# Fitting a minibinder to a DUF86 protein

How do you cover a surface where aromatic rings and small hydrophobic side chains lie among charged ones? A binder must shield the greasy parts from water without stranding a charge. That is the problem at this site on a DUF86 domain-containing protein from Comamonadaceae.

Target: MLSRMQCDIVRECAGAVAVLTRELEDEGELFASPNTLRDVEAHLLAAAQTLAHLSPALQTRLGWIDWRGWEALRGALEADRRPRRDEVWYAVRALLPATVHLIEQLRRVEPVWFEIAY

Starting binder, 66 residues: MIEELKEQLKALKATLKKSKEYYKELVNDGKAKPAIVEGAKKVVDLLKKLIKRVKKMLKEEIAKAS

Predicted starting complex, target first:
């Protein structure tokens, strides 16, 4: 069970995205910045793939997450589907921050999910 | 523990504010995909539920420390 490492990856991706987007004034600035966008999308894909590989039991405990939103984003990024601007911006503005908050709260309340190392 | 919960609550409230602003932008624009609008609303609802839970935990921890 690698749940601690998986959730640490998601948190790290969220931190990286936050840093990359902190100085952006609006959505248009992100999508006009090809290098920044590529880095943001790489972290979003890593987070989406990591979340998809969480155990079914842990996904159930994180049931408040918009799992359909994460699957749509993962599919669009893996297949390089366009346009995907709305899915990316939704993740940056709402989905990823909320996901991390729920994971952090679960880590506090039910630490058993995060006790297994390896 | 009390200070950690207070910091978590502050961060949650800041995230909720931003998520509400984003949701309102989507609704006012009227052009966003339905699935995105629905997802943004789910995020707002999730954060409200989580704030309520953290507030309860904070009250319980304060009572235990008394």
């Amino acid at each position: 069970m690698l749940s601690r490492m998986q959730c640490d990856i998601v948190r790290e991706c969220a931190g990286a995205v936050a840093v990359l987007t902190r100085e952006l004034e609006d959505e248009g600035e992100l999508f006009a910045s090809p290098n920044t966008l590529r880095d943001v999308e790489a972290h979003l894909l890593a987070a989406a793939q990591t979340l998809a590989h969480l155990s079914p039991a842990l996904q159930t405990r994180l049931g408040w997450i918009d799992w359909r939103g994460w699957e749509a984003l993962r599919g669009a990024l893996e297949a390089d589907r366009r346009p995907r601007r709305d899915e990316v911006w939704y993740a940056v503005r709402a989905l990823l921050p909320a996901t991390v908050h729920l994971i952090e709260q679960l880590r506090r309340v039910e630490p058993v999910w995060f006790e297994i190392a390896y | 523990m009390i200070e950690e919960l207070k910091e978590q609550l502050k961060a949650l409230k800041a995230t909720l504010k931003k998520s509400k602003e984003y949701y309102k932008e989507l609704v006012n624009d009227g052009k966003a995909k339905p699935a995105i609008v629905e997802g943004a609303k789910k995020v707002v609802d999730l954060l409200k539920k989580l704030i309520k839970r953290v507030k309860k935990m904070l009250k319980e921890e304060i009572a235990k420390a008394s």

All structures and binding outcomes here are computed predictions, not laboratory measurements. Each round mutates the parent, meaning the best binder so far, which initially meets the target with helices 1 and 2 and the loop between them.

## The faces of the two helices

Round 1. Would dropping Q8F/K49M mean missing a better binder?

Result: No, predicted binding declines sharply. In the parent, Q8 on helix 1 grazes target E104, Q105 and R108, while K49 on helix 2 rests against target W64. The variant cannot be placed reliably, and neither mutation can yet be blamed.

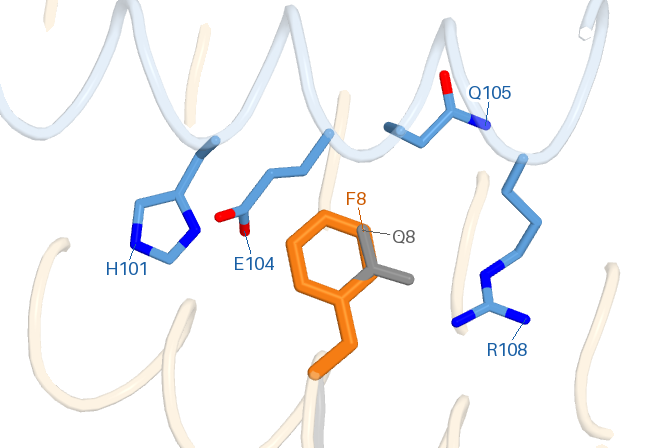
Q8F beside target H101, E104, Q105 and R108, with the old side chain gray, the new orange and the target blue. These views use one predicted model apiece and draw its polar contacts as dashes; the description keeps to bonds found in a majority of the models.

Round 2. Your verdict on V43F/K49M/R53Y: tighter, looser or the same?

Result: Much looser, as modelled. Binder V43 normally sits against target Y90, A94 and A98. The variant relocates, putting F43 near target I9 and Y53 near target M1. Perhaps phenylalanine is too bulky for the original site.

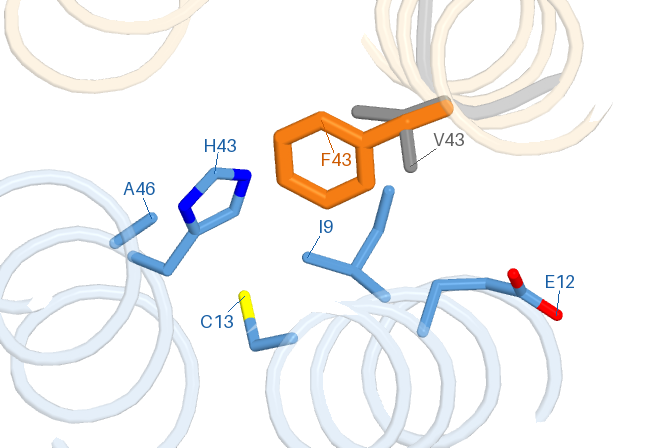
V43F with target I9, E12, C13 and H43.

Round 3. How does Q8F alone fare against the parent?

Result: It is predicted to fare far worse. No dependable pose emerges, so in this background, replacing the lightly touching glutamine is enough to do the damage.

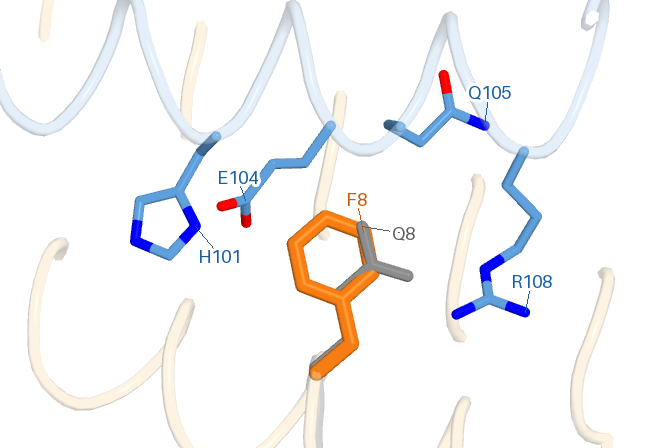
Q8F with target H101, E104, Q105 and R108.

Round 4. Is E4D/Y22M a gain or a loss?

Result: Seemingly a wash for predicted binding. Binder position 4 loses its salt bridge to target R108, and position 22 leaves target W89, Y90, R93 and A94 for D39, A42 and H43. Since the pose changes, the tie does not show that the original contacts are dispensable. The parent stays.

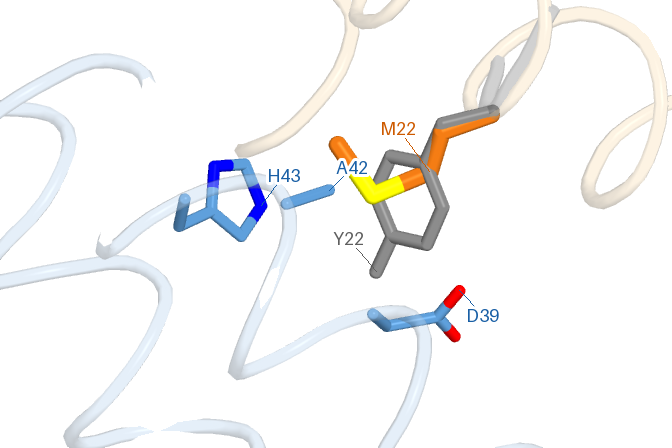
Y22M with target D39, A42 and H43.

Round 5. Does K33Y/V43F bind more or less avidly?

Result: Far less avidly, by prediction, and without a settled pose. Tyrosine cannot reproduce the salt bridge from loop residue K33 to target E87, and F43 may crowd the target's alanines. Either could be responsible.

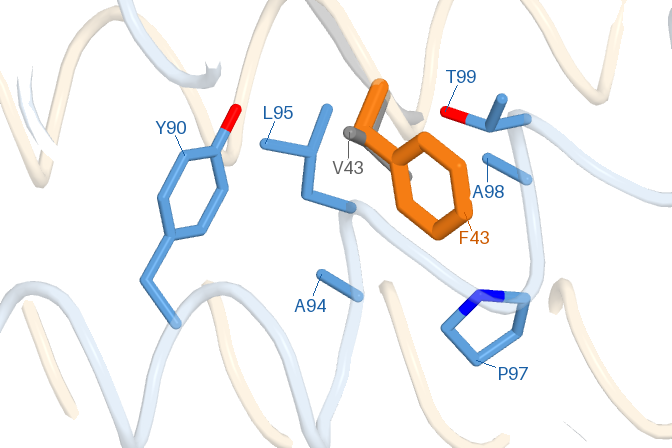
V43F with target Y90, A94 and A98.

## Around target W64, A98 and R108

Round 6. I'm tempted to drop L46V. Would I miss a better binder?

Result: Yes, it is predicted to bind better and becomes the parent. Valine keeps leucine's contacts from helix 2 to target W64 and L102, while binder R53 leaves target Q105. The shorter side chain may fit more comfortably, though the contacts do not explain the gain.

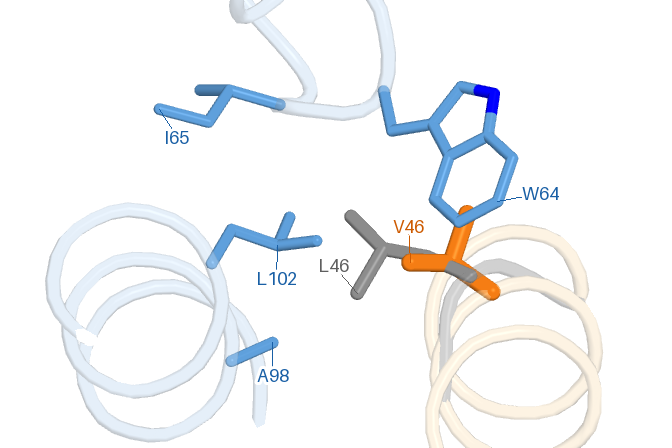
L46V with target W64, I65, A98 and L102.

Round 7. Tighter, looser or the same for Q8W/V46L/R53E?

Result: Far looser in the prediction, with no reliable placement. The mutations replace a glutamine that now hydrogen-bonds to target Q105 and R108, undo the valine, and reverse a charge beside target W64. Their effects cannot be separated.

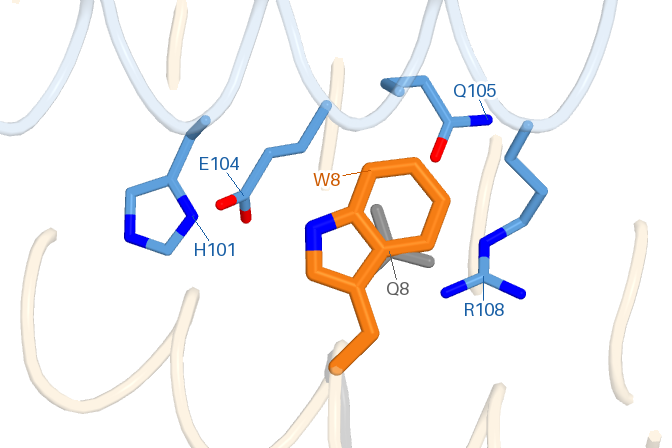
Q8W with target H101, E104, Q105 and R108.

Round 8. How does L5F fare?

Result: Far worse, as computed. Binder L5, early in helix 1, lies against target R108. With phenylalanine the pose becomes uncertain, suggesting that shape matters here as well as hydrophobicity.

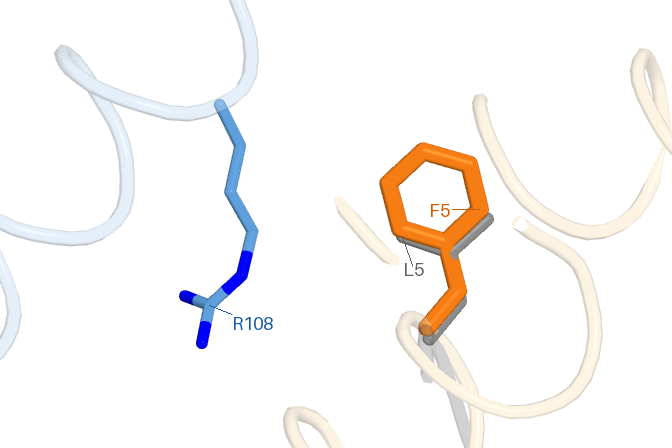
L5F with target R108.

Round 9. Would you call V43D/K49L a gain or a loss?

Result: A large predicted loss, leaving no convincing pose. Aspartate would bury a charge against target Y90, A94 and A98, a likely cost because charges prefer water. The leucine facing target W64 may also contribute.

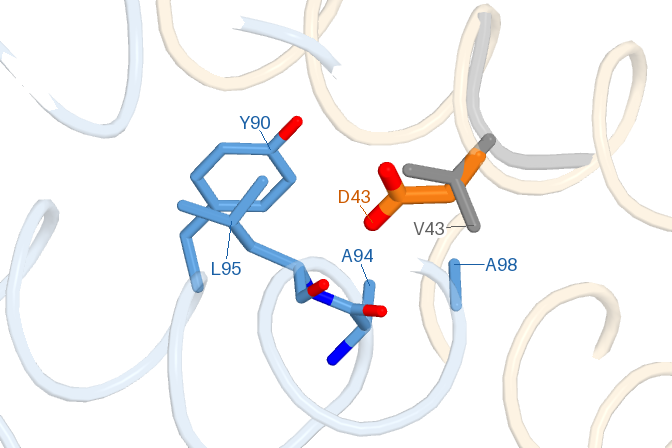
V43D with target Y90, A94, L95 and A98.

## Helix 1 along target H101

Round 10. Does Q8E/T15Q bind less or more avidly?

Result: More avidly, by prediction, and both mutations carry forward. Binder E8 trades hydrogen bonds for a salt bridge with target R108. Binder Q15 lacks threonine's hydrogen bond to target H101 but lies against both that ring and P97. Elsewhere, binder K42 gains a hydrogen bond to the target's I65 backbone, and binder R53 regains target Q105. Charge pairing plausibly helps, but neither mutation is tested alone.

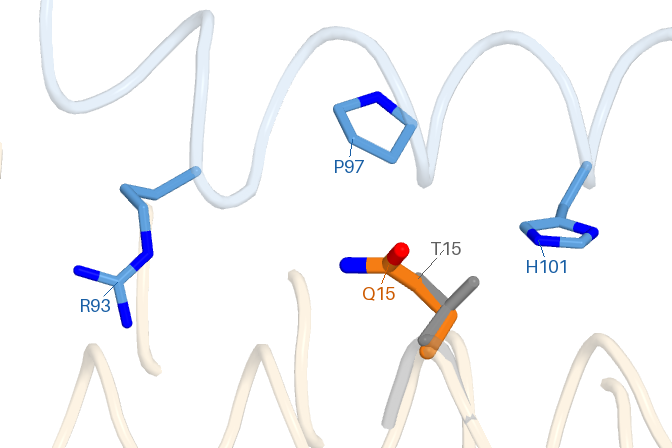
T15Q with target R93, P97 and H101.

Round 11. Would dropping E8F mean missing a better binder?

Result: No, predicted binding falls steeply. Phenylalanine cannot keep the salt bridge to target R108, and no trustworthy pose remains.

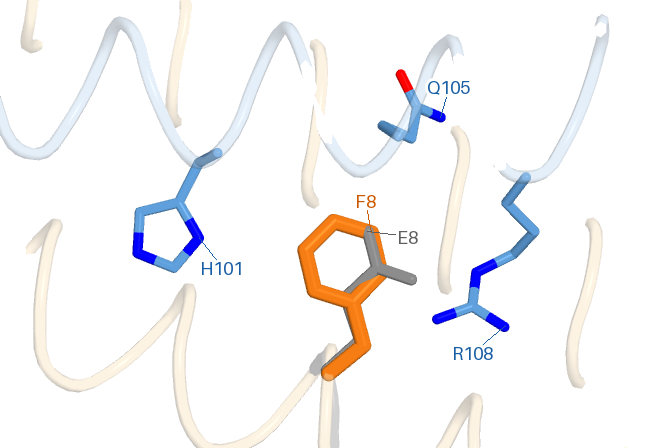
E8F with target H101, Q105 and R108.

Round 12. Your verdict on E8F/Q15T/K18E: tighter, looser or the same?

Result: Tighter, as modelled, making this the new parent. Binder F8 now nestles among target H101, E104, Q105 and R108, while T15 restores the hydrogen bond to target H101 and still touches P97. Binder L50 loses contact with target L102, and binder R53 with target Q105.

Like the lysine before it, binder E18 only brushes target R93, but reversing the charge may ease repulsion. Threonine alone cannot explain why the ring now fits, since round 3 also has T15. The lesson is that a side chain's value can depend on its company.

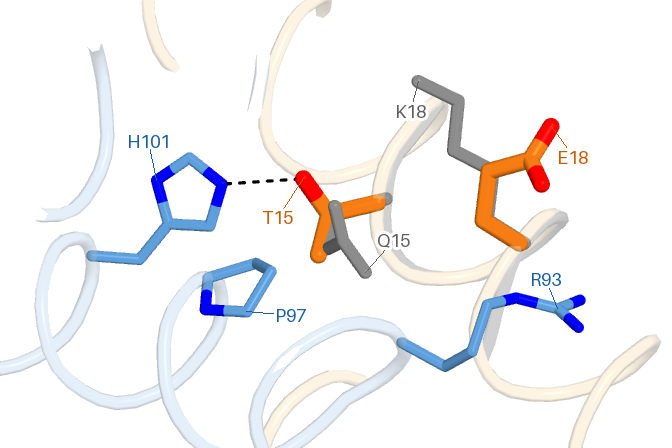
Q15T/K18E with target R93, P97 and H101.

## The binder's loop and its flanks

Round 13. How does Y22E/K33Y fare against the parent?

Result: Far worse by prediction, with its placement unresolved. The binder gives up both the ring lying across target W89, Y90, R93 and A94 and the salt bridge to target E87. Glutamate is probably a poor cover for that largely nonpolar patch.

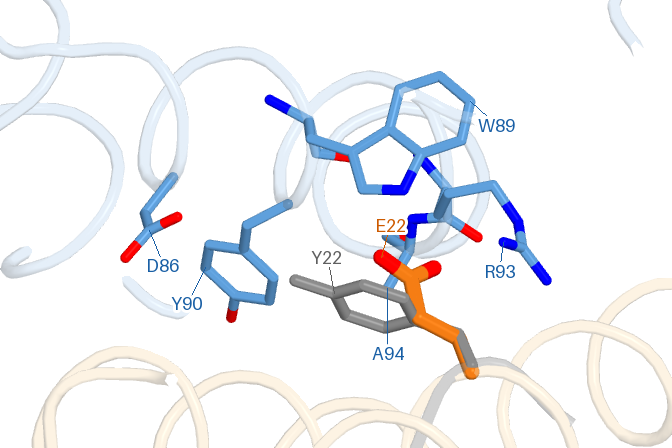
Y22E with target W89, Y90, R93 and A94.

Round 14. Is A35E a gain or a loss?

Result: Seemingly neither, as modelled, so alanine stays. Glutamate reaches from helix 2 to target R68, adding packing and a backbone hydrogen bond where alanine has no lasting contact. Extra contacts need not improve a design.

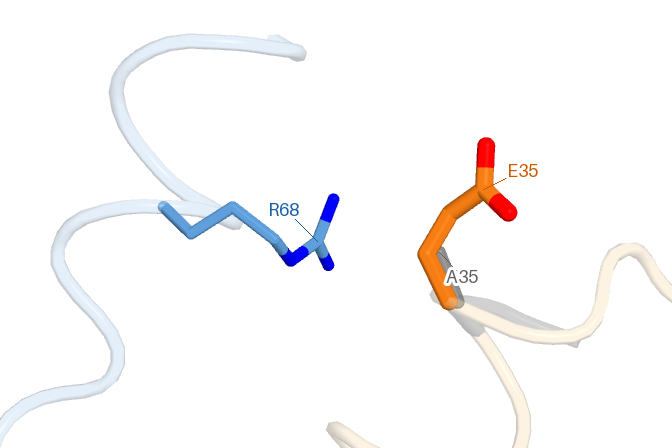
A35E with target R68.

Round 15. Does E4K/E21Q/Y22L bind more or less avidly?

Result: Much less avidly is the prediction, and no clear pose forms. Binder K4 would face a like charge in target R108, and L22 lacks tyrosine's broad ring. Binder E21 only skims target R93, making its replacement a less likely cause.

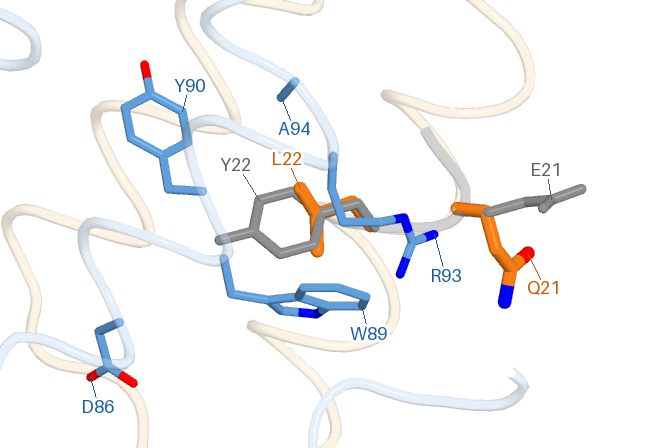
E21Q/Y22L with target W89, Y90, R93 and A94.

Round 16. I'm tempted to drop E21D. Would I miss a better binder?

Result: No, predicted binding is about the same, and the parent stays. Both acids hardly reach target R93, so their length seems unimportant.

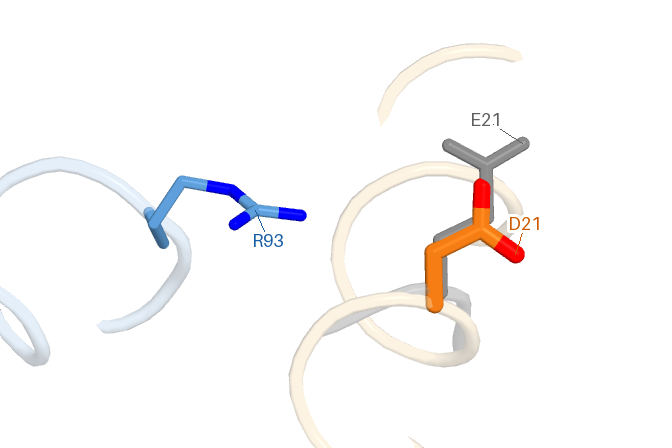
E21D with target R93.

## The middle of helix 2

Round 17. Tighter, looser or the same for L47P?

Result: Looser, by prediction. Leucine's contact with target A98 disappears, and binder K42 lets go of target I65 and D66. New packing by binder V46 and L50 does not compensate. Proline lacks a backbone amide hydrogen and probably distorts the helix.

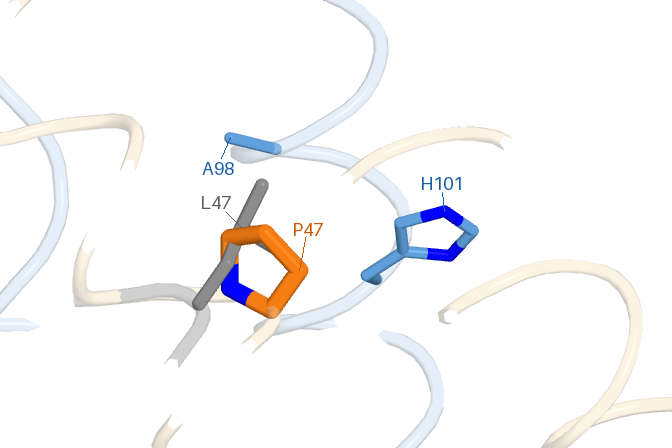
L47P with target A98 and H101.

Round 18. How does E18Q/L50P fare?

Result: Far worse, as computed. The binder shifts, with position 50 leaving target H101 and Q105 for I9, and position 18 losing its faint contact with target R93. Helix disruption is a likely cause, although the lost charge may matter too.

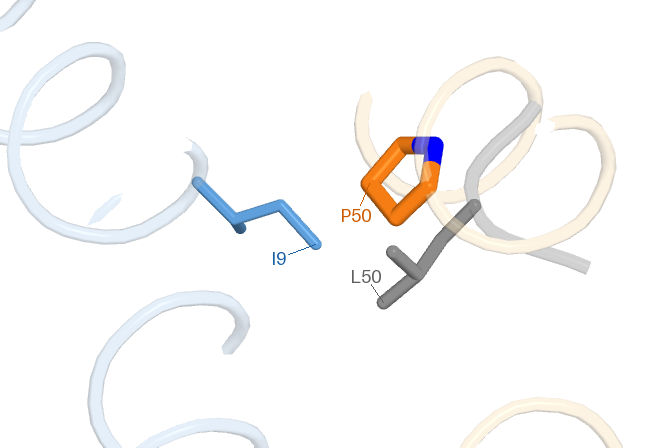
L50P with target I9.

## The whole interface

The best design comes from round 12 and differs from the start by Q8F/K18E/L46V. It is predicted to bind far better than the start, with a confidently modelled interface.

Its sequence: MIEELKEFLKALKATLKESKEYYKELVNDGKAKPAIVEGAKKVVDVLKKLIKRVKKMLKEEIAKAS

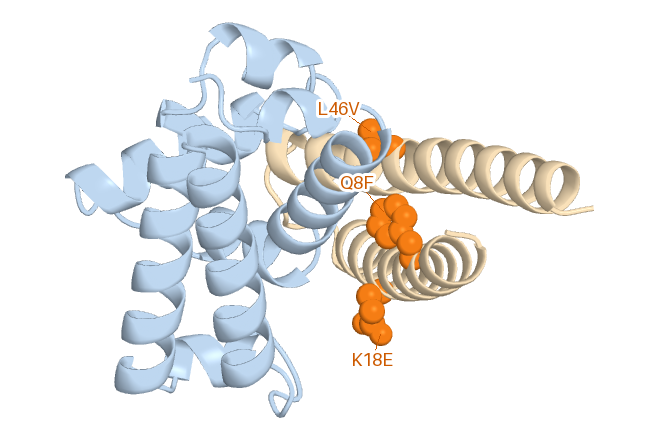
The final complex, with the target pale blue, the binder pale orange and Q8F/K18E/L46V as orange spheres.

What does this target want? On binder helix 1, the predictions favor aromatic Y22 across target W89 and Y90, leucines at 5 and 12, and T15 hydrogen-bonding to target H101. They favor F8 only in the design that also carries T15, E18 and V46. On helix 2, they favor compact valines at 43 and 46, facing the target's A94/A98 and W64/L102 patches, supported by hydrophobic I36, L47, L50 and M57. Around the edge, binder E4, E25 and K33 pair with target R108, R93 and E87, respectively.

The predictions argue against phenylalanine at binder position 5 and proline within helix 2. Combined mutations also suggest avoiding bulk or charge at 43, lysine at 4, tyrosine at 33, and glutamate or leucine at 22.